# Nanobody variants against a Cys-tRNA deacylase

The target is the Cys-tRNA(Pro)/Cys-tRNA(Cys) deacylase from Chloroflexota.

Target sequence: MTINNVTRFLDSKKVKYQAFELPAEKLGAIESARLLGVSPKQVFKTIVVLRNKPGKPILAVVPGGSEVDLKALASAVGEKKLQLSTQAEAEKLTGLLAGGISPLALLNKGFQVWLDQSARNFDEIHISGGQRGLNIRLPVDALITLTNARMAVISHPENNQ

Starting nanobody sequence: QLQLQESGPGLVKPSETLSLTCTVSGGSVSNRFFIWGWIRQPPGKGLEWIGHIYSSGTTDYNPSLENRVTISVDTSKNQFSLKLSSVTAADTAVYYCARGPRPVGPGGPMNVAYRGQGTLVTVSS

Computed backbone of the complex, before any changes:
Amino acid sequence: MTINNVTRFLDSKKVKYQAFELPAEKLGAIESARLLGVSPKQVFKTIVVLRNKPGKPILAVVPGGSEVDLKALASAVGEKKLQLSTQAEAEKLTGLLAGGISPLALLNKGFQVWLDQSARNFDEIHISGGQRGLNIRLPVDALITLTNARMAVISHPENNQ
Amino acid sequence: QLQLQESGPGLVKPSETLSLTCTVSGGSVSNRFFIWGWIRQPPGKGLEWIGHIYSSGTTDYNPSLENRVTISVDTSKNQFSLKLSSVTAADTAVYYCARGPRPVGPGGPMNVAYRGQGTLVTVSS
Repeated sequence: MTINNVTRFLDSKKVKYQAFELPAEKLGAIESARLLGVSPKQVFKTIVVLRNKPGKPILAVVPGGSEVDLKALASAVGEKKLQLSTQAEAEKLTGLLAGGISPLALLNKGFQVWLDQSARNFDEIHISGGQRGLNIRLPVDALITLTNARMAVISHPENNQ
Repeated sequence: QLQLQESGPGLVKPSETLSLTCTVSGGSVSNRFFIWGWIRQPPGKGLEWIGHIYSSGTTDYNPSLENRVTISVDTSKNQFSLKLSSVTAADTAVYYCARGPRPVGPGGPMNVAYRGQGTLVTVSS
């Protein structure tokens, strides 16, 4: 059953994915993982990262329990410095609510997608389905192909150890 | 803290009905964001999905078992149950009740987020 443009797109590309309904609120990747019954390392969040100069934002896709490594991402992208967006900035730039931001919902926006290398530890990962309350599990290779994602080590464990 | 506890007879005679109950605490069987189901593991084999029930009362059953399986919910007791009719020795297994996230789309094996400790049911004369 088609729920939104993301599921319609995945169906049209014959991607074998699973969809789950979660509470339609701002859930973090860790809470989503708990509800889904999977490791937080297998649930990926999409962080909108701003360039220091004019240009399209970067979508950093990183696992739960990790933070974007802004220095590593800047080096991979070829920028001197990057900064995290605020929630309000992310929502304005994407047209999506926080907790529902997905690279699959932003394919026509020209955002560059960077996927953390840890995704290669899995055949499939979970990401938002492009709206609060919709979670998608799909093959990593399909996600990379569909989003033209670049891969690098762009996260580190939560830095409060 | 969600807890799922299986209960029911550990021995069932062939041709009779296997009947198990799952008591839920720390959560509600009426919560629409979850499905409640049964899986089993026959000796020396992998896990097999039996079926699950939605808060609406709708059920999805494993096609290989659907003619013999009934899953129901008792919201007043916060329980759900399994009845498997006409059992044979092939139905000997450890049975688990489980909760999973609500899938979107047609029925199929549940994604198990939480399960009970399991209860062995032996089908024997």

All structures and binding effects described here are computed predictions, not laboratory measurements.

## CDR3 along the target strand

The first candidate carries Pro103Ile in CDR3 (numbering is sequential along each chain). The proline only grazes target Ala19 and Phe20. Predicted affinity is higher, and this candidate becomes the parent sequence. Ile103 rests against target Gln18 and Phe20, binder Arg102 adds packing against target Glu21, and binder Asn111 gains hydrogen bonds to target Arg137 and the Leu36 backbone. Isoleucine probably covers the strand better, and removing proline may let the loop settle.

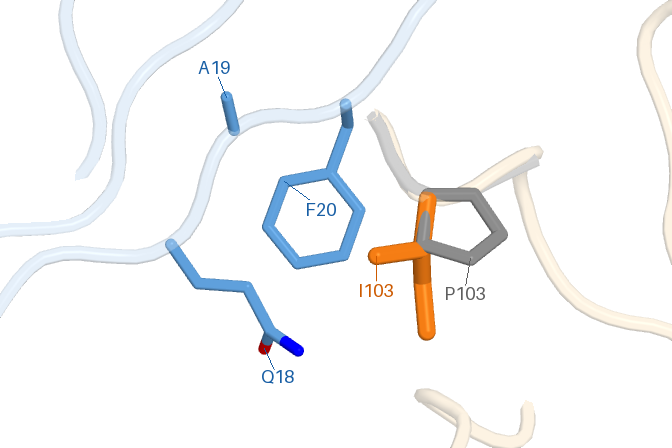
Pro103Ile beside target Gln18, Ala19 and Phe20, with the old side chain gray, the new one orange and target residues blue. These views use one predicted model apiece and draw its polar contacts as dashes; the description keeps to bonds found in a majority of the models.

Val104Glu replaces a valine that contacts target Met1, Ile3, Ala19 and Phe20 and shares a backbone hydrogen bond with Ala19. The candidate comes out far behind in the prediction. No reliable binding arrangement emerges, plausibly because burying a charge against this nonpolar patch is costly.

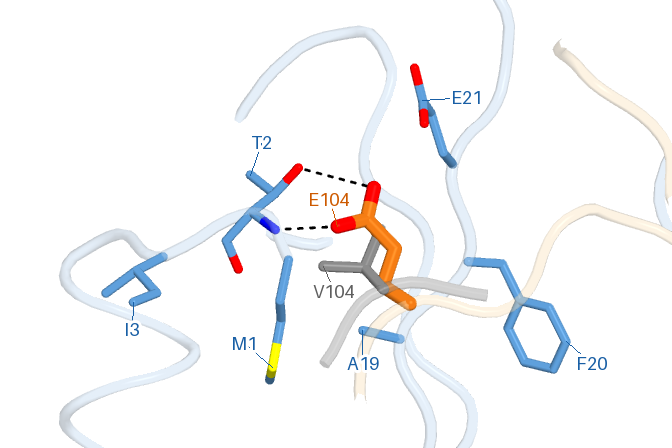
Val104Glu with target Met1, Ile3, Ala19 and Phe20.

Ile103Val shortens the side chain lying against target Gln18 and Phe20. Predicted affinity is lower, so isoleucine stays. Valine still meets Phe20 but no longer packs against Gln18, suggesting that the extra carbon provides useful reach.

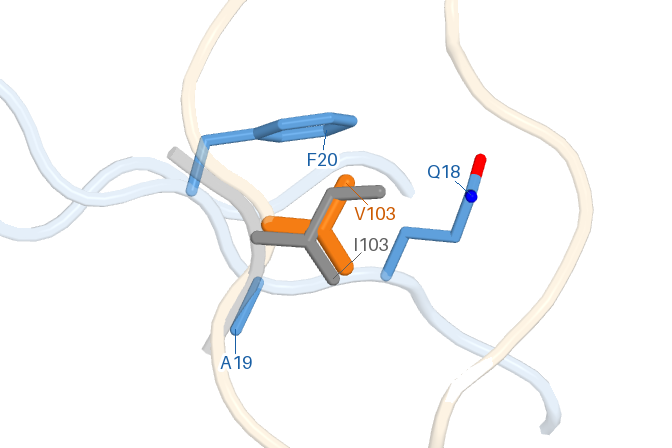
Ile103Val next to target Gln18, Ala19 and Phe20.

## The CDR1 aromatic residues

Phe33Ile removes a ring that lies across target Glu21, Leu22 and Pro23. In the prediction, this candidate falls behind the parent sequence. Isoleucine retains only Pro23, probably because it cannot span the end of the strand as a broad ring does.

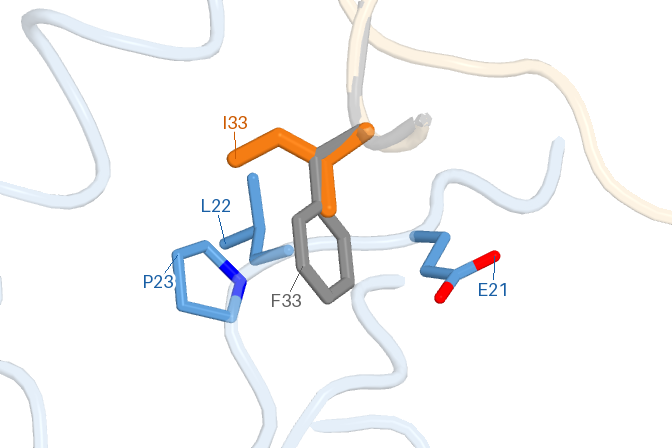
Phe33Ile with target Glu21, Leu22 and Pro23.

The neighboring binder residue, Phe34, leans on Leu35 in a target helix, and Phe34Tyr adds a hydroxyl to it. The result is lower predicted affinity, and phenylalanine is kept. Tyrosine only brushes Leu35, so the polar group may shift the ring away from its hydrophobic partner.

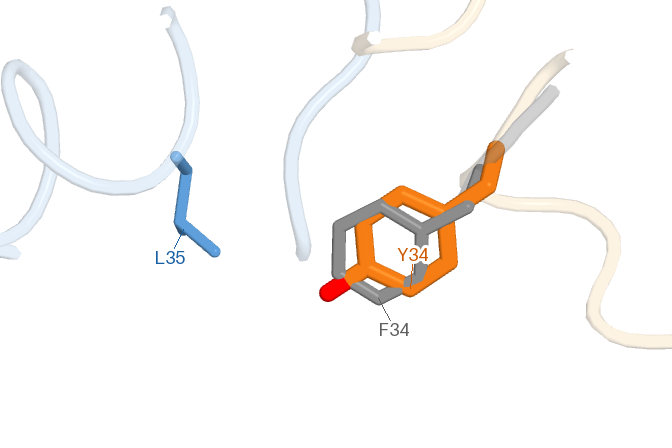
Phe34Tyr beside target Leu35.

Phe33Val puts a small, branched side chain in place of the ring covering target Glu21, Leu22 and Pro23. Predicted affinity is far lower than for the parent sequence. Valine makes just a glancing contact with Glu21, and binder Phe34 loses target Leu35. The ring at position 33 may therefore help seat its neighbor as well.

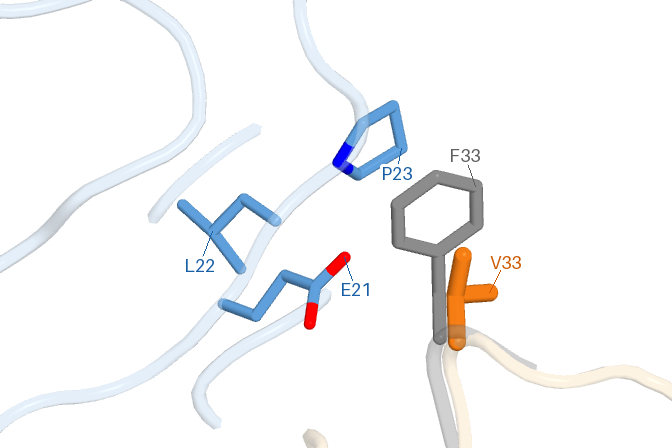
Phe33Val near target Glu21, Leu22 and Pro23.

## CDR2

Thr58Arg changes a residue that has no consistent contact with the target. The candidate comes out ahead in the prediction, and Arg58 joins Ile103 in the parent sequence. Arginine makes no lasting contact either, so the contacts do not explain the gain.

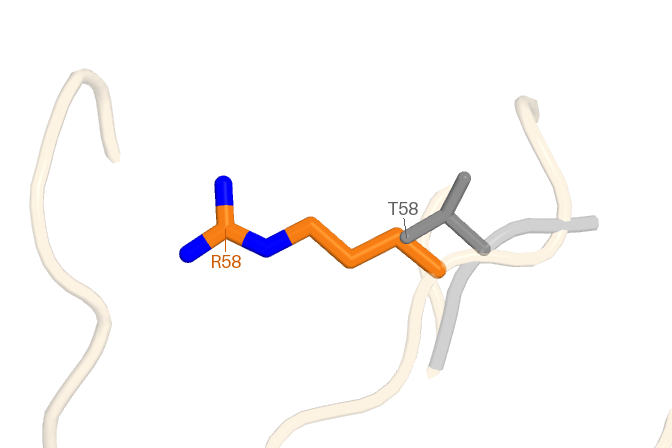
Thr58Arg, with no target residue near enough to be drawn.

## CDR3 around target Phe20 and Glu21

Arg102Tyr alters a residue that engages target Glu21 through packing, a salt bridge and a hydrogen bond between backbones. Predicted affinity is much lower, and arginine is retained. The variant cannot be placed on the target with confidence. Tyrosine lacks the charge for the salt bridge, which likely helps anchor the loop.

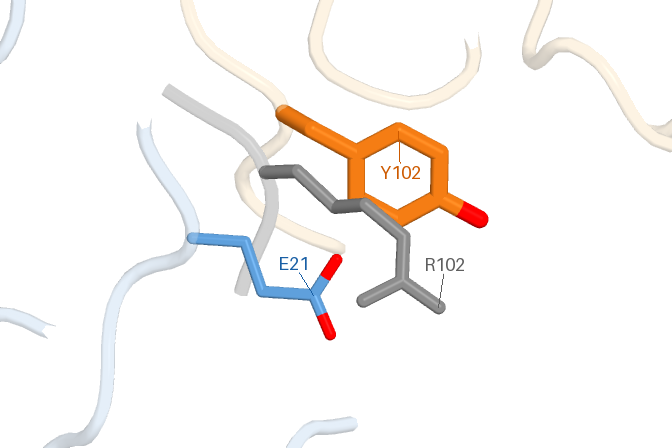
Arg102Tyr beside target Glu21.

In the current parent sequence, Val104 touches target Met1, Ala19, Phe20 and Glu21, and Val104Tyr enlarges it considerably. This candidate ends up far behind in the prediction and is set aside. Tyrosine keeps those contacts and the backbone bond to Ala19, and even reaches target Ile3 and Leu134. However, binder Asn111 loses its hydrogen bonds to target Leu36 and Arg137. The bulky ring may displace the loop, costing more than the local packing adds.

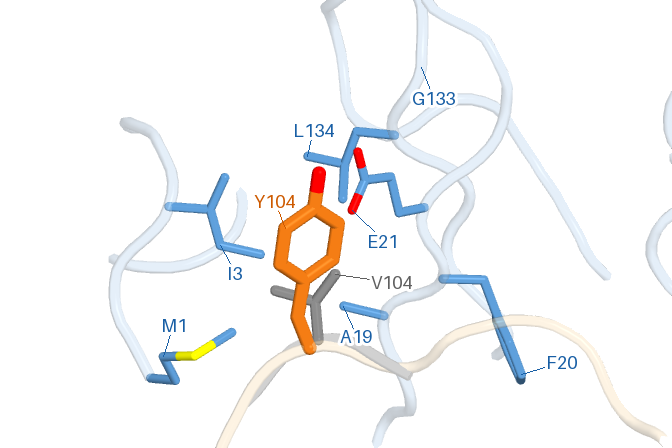
Val104Tyr among target Met1, Ile3, Ala19, Phe20, Glu21 and Leu134.

Asn111Gln lengthens an amide side chain that sits against target Phe20 and hydrogen-bonds to Arg137 and the Leu36 backbone. Predicted affinity is higher, and the edit enters the parent sequence. Glutamine preserves these interactions and adds a hydrogen bond to target His126, which its extra methylene probably brings within range.

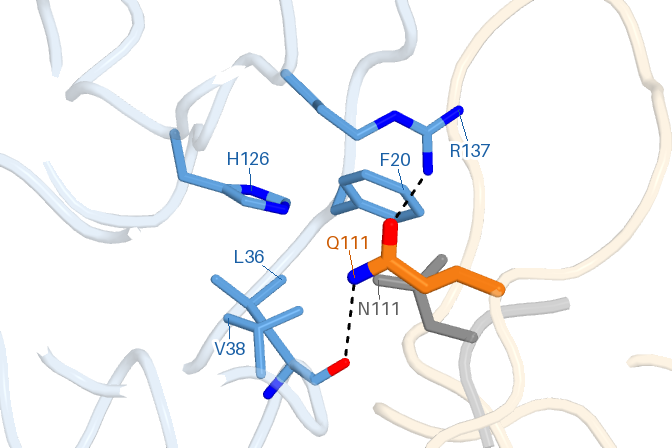
Asn111Gln with target Phe20, Leu36, His126 and Arg137.

Gln111Thr exchanges that glutamine, with its links to target Phe20, Leu36, His126 and Arg137, for a short hydroxyl side chain. The prediction puts the candidate behind, so glutamine remains. Only a hydrogen bond to Arg137 survives, suggesting that polarity without length is insufficient here.

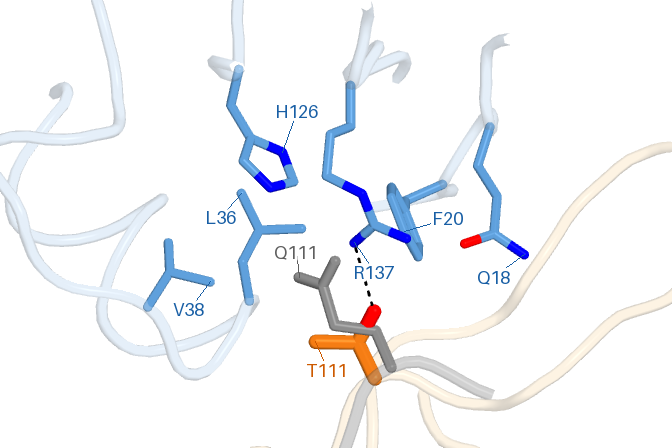
Gln111Thr near target Phe20, Leu36, His126 and Arg137.

## CDR1 at the end of the target strand

Phe33Arg introduces a positive charge where the ring meets target Glu21, Leu22 and Pro23. Predicted affinity is far lower, and the edit is dropped. Arginine contacts only Pro23 and forms no salt bridge with Glu21. Although the backbone of binder Pro109 gains a hydrogen bond to target Gln18, binder Phe34, Ile103 and Val104 lose packing against target Leu35, Gln18 and Phe20, respectively. Like isoleucine and valine, arginine seems unable to replace the broad aromatic surface.

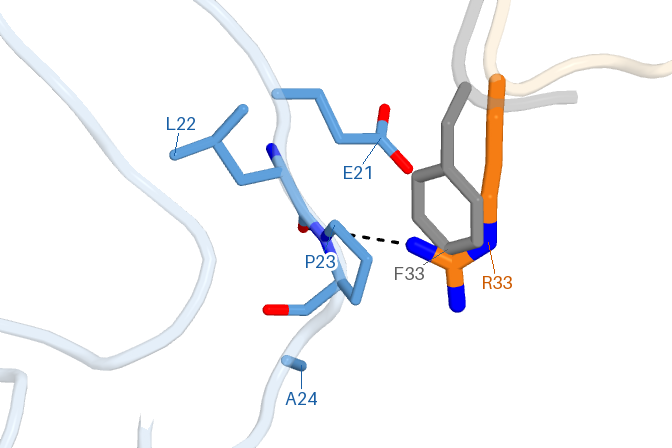
Phe33Arg with target Glu21, Leu22, Pro23 and Ala24.

## The CDR3 glutamine and prolines

Gln111Ser trims the side chain that bridges target Phe20, Leu36, His126 and Arg137. It comes out behind the parent sequence in the prediction. Serine instead hydrogen-bonds to target Gln18, as does the backbone of binder Pro109, while binder Val112 settles against target Val38 and Arg137. These contacts apparently do not make up for glutamine's longer reach.

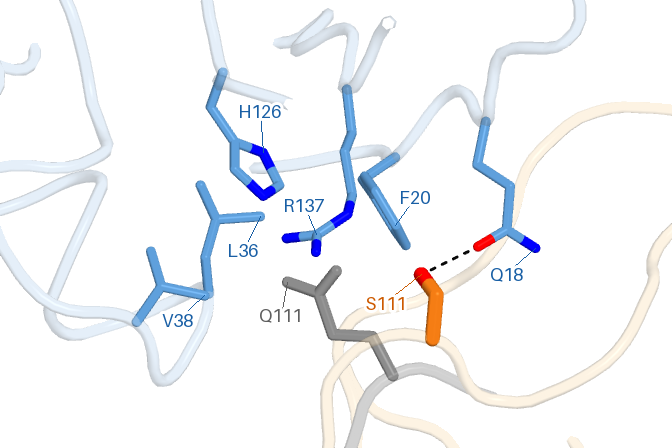
Gln111Ser among target Gln18, Phe20, Leu36, Val38, His126 and Arg137.

Pro106Ala replaces a proline in marginal contact with target Gln18. Predicted affinity is essentially unchanged, and the parent sequence keeps proline. Alanine has no persistent target contact, while the backbone of binder Pro109 gains a hydrogen bond to target Gln18. The side chain at position 106 appears to contribute little.

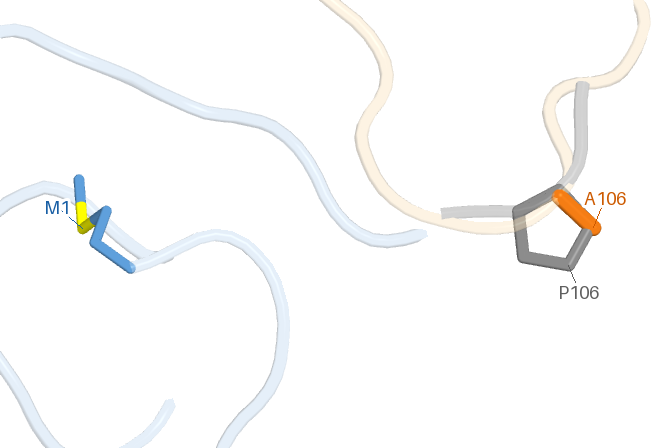
Pro106Ala with target Met1.

Pro101Trp places a large ring where proline nestles against target Phe20 and Leu36. The candidate falls far behind in the prediction and is not carried forward. Its position on the target is uncertain. Tryptophan may be too large for this space, and losing proline may also reshape the loop.

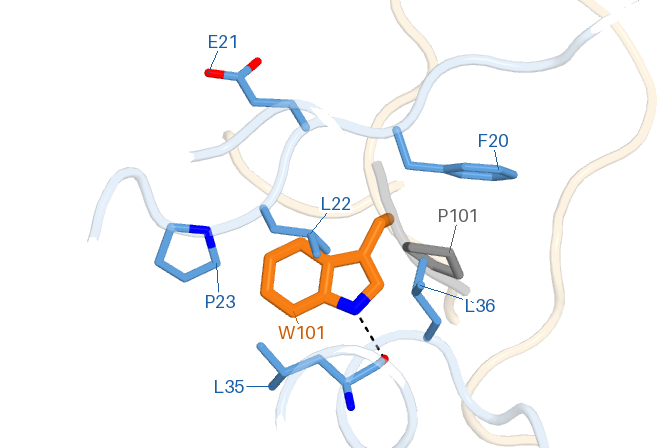
Pro101Trp near target Phe20, Leu22, Leu35 and Leu36.

## The whole interface

The best design of the series carries Thr58Arg/Pro103Ile/Asn111Gln. It comes out far ahead of the starting sequence in the prediction, with a confidently modelled interface.

Final nanobody sequence: QLQLQESGPGLVKPSETLSLTCTVSGGSVSNRFFIWGWIRQPPGKGLEWIGHIYSSGRTDYNPSLENRVTISVDTSKNQFSLKLSSVTAADTAVYYCARGPRIVGPGGPMQVAYRGQGTLVTVSS

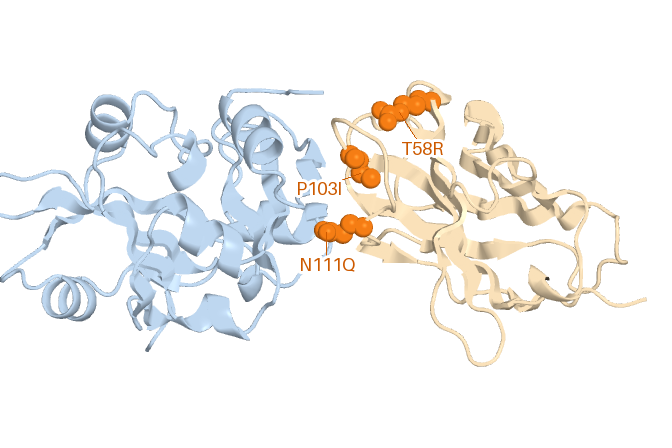
The final complex, with the target pale blue, the binder pale orange and the side chains changed by Thr58Arg/Pro103Ile/Asn111Gln as orange spheres.

The predictions favor a binder that follows the target strand from Gln18 to Glu21. Binder Arg102 and Val104 pair with its backbone, and binder Arg32 and Arg102 form salt bridges with target Glu21. Around target Phe20, the preferred binder side chains are nonpolar and modest in size: proline at 101, isoleucine at 103 and valine at 104. Position 111 does best with a long amide that reaches target His126, Arg137 and the Leu36 backbone. In CDR1, phenylalanines at 33 and 34 cover target Glu21 to Pro23 and Leu35, respectively. Arginine at 58 is favored without an evident contact.

The predictions disfavor losing the ring at 33, adding a hydroxyl at 34, trading arginine for tyrosine at 102 and shortening 103 or 111. They also weigh against a negative charge at 104 and large aromatics at 101 or 104, even where the larger side chain touches more of the target.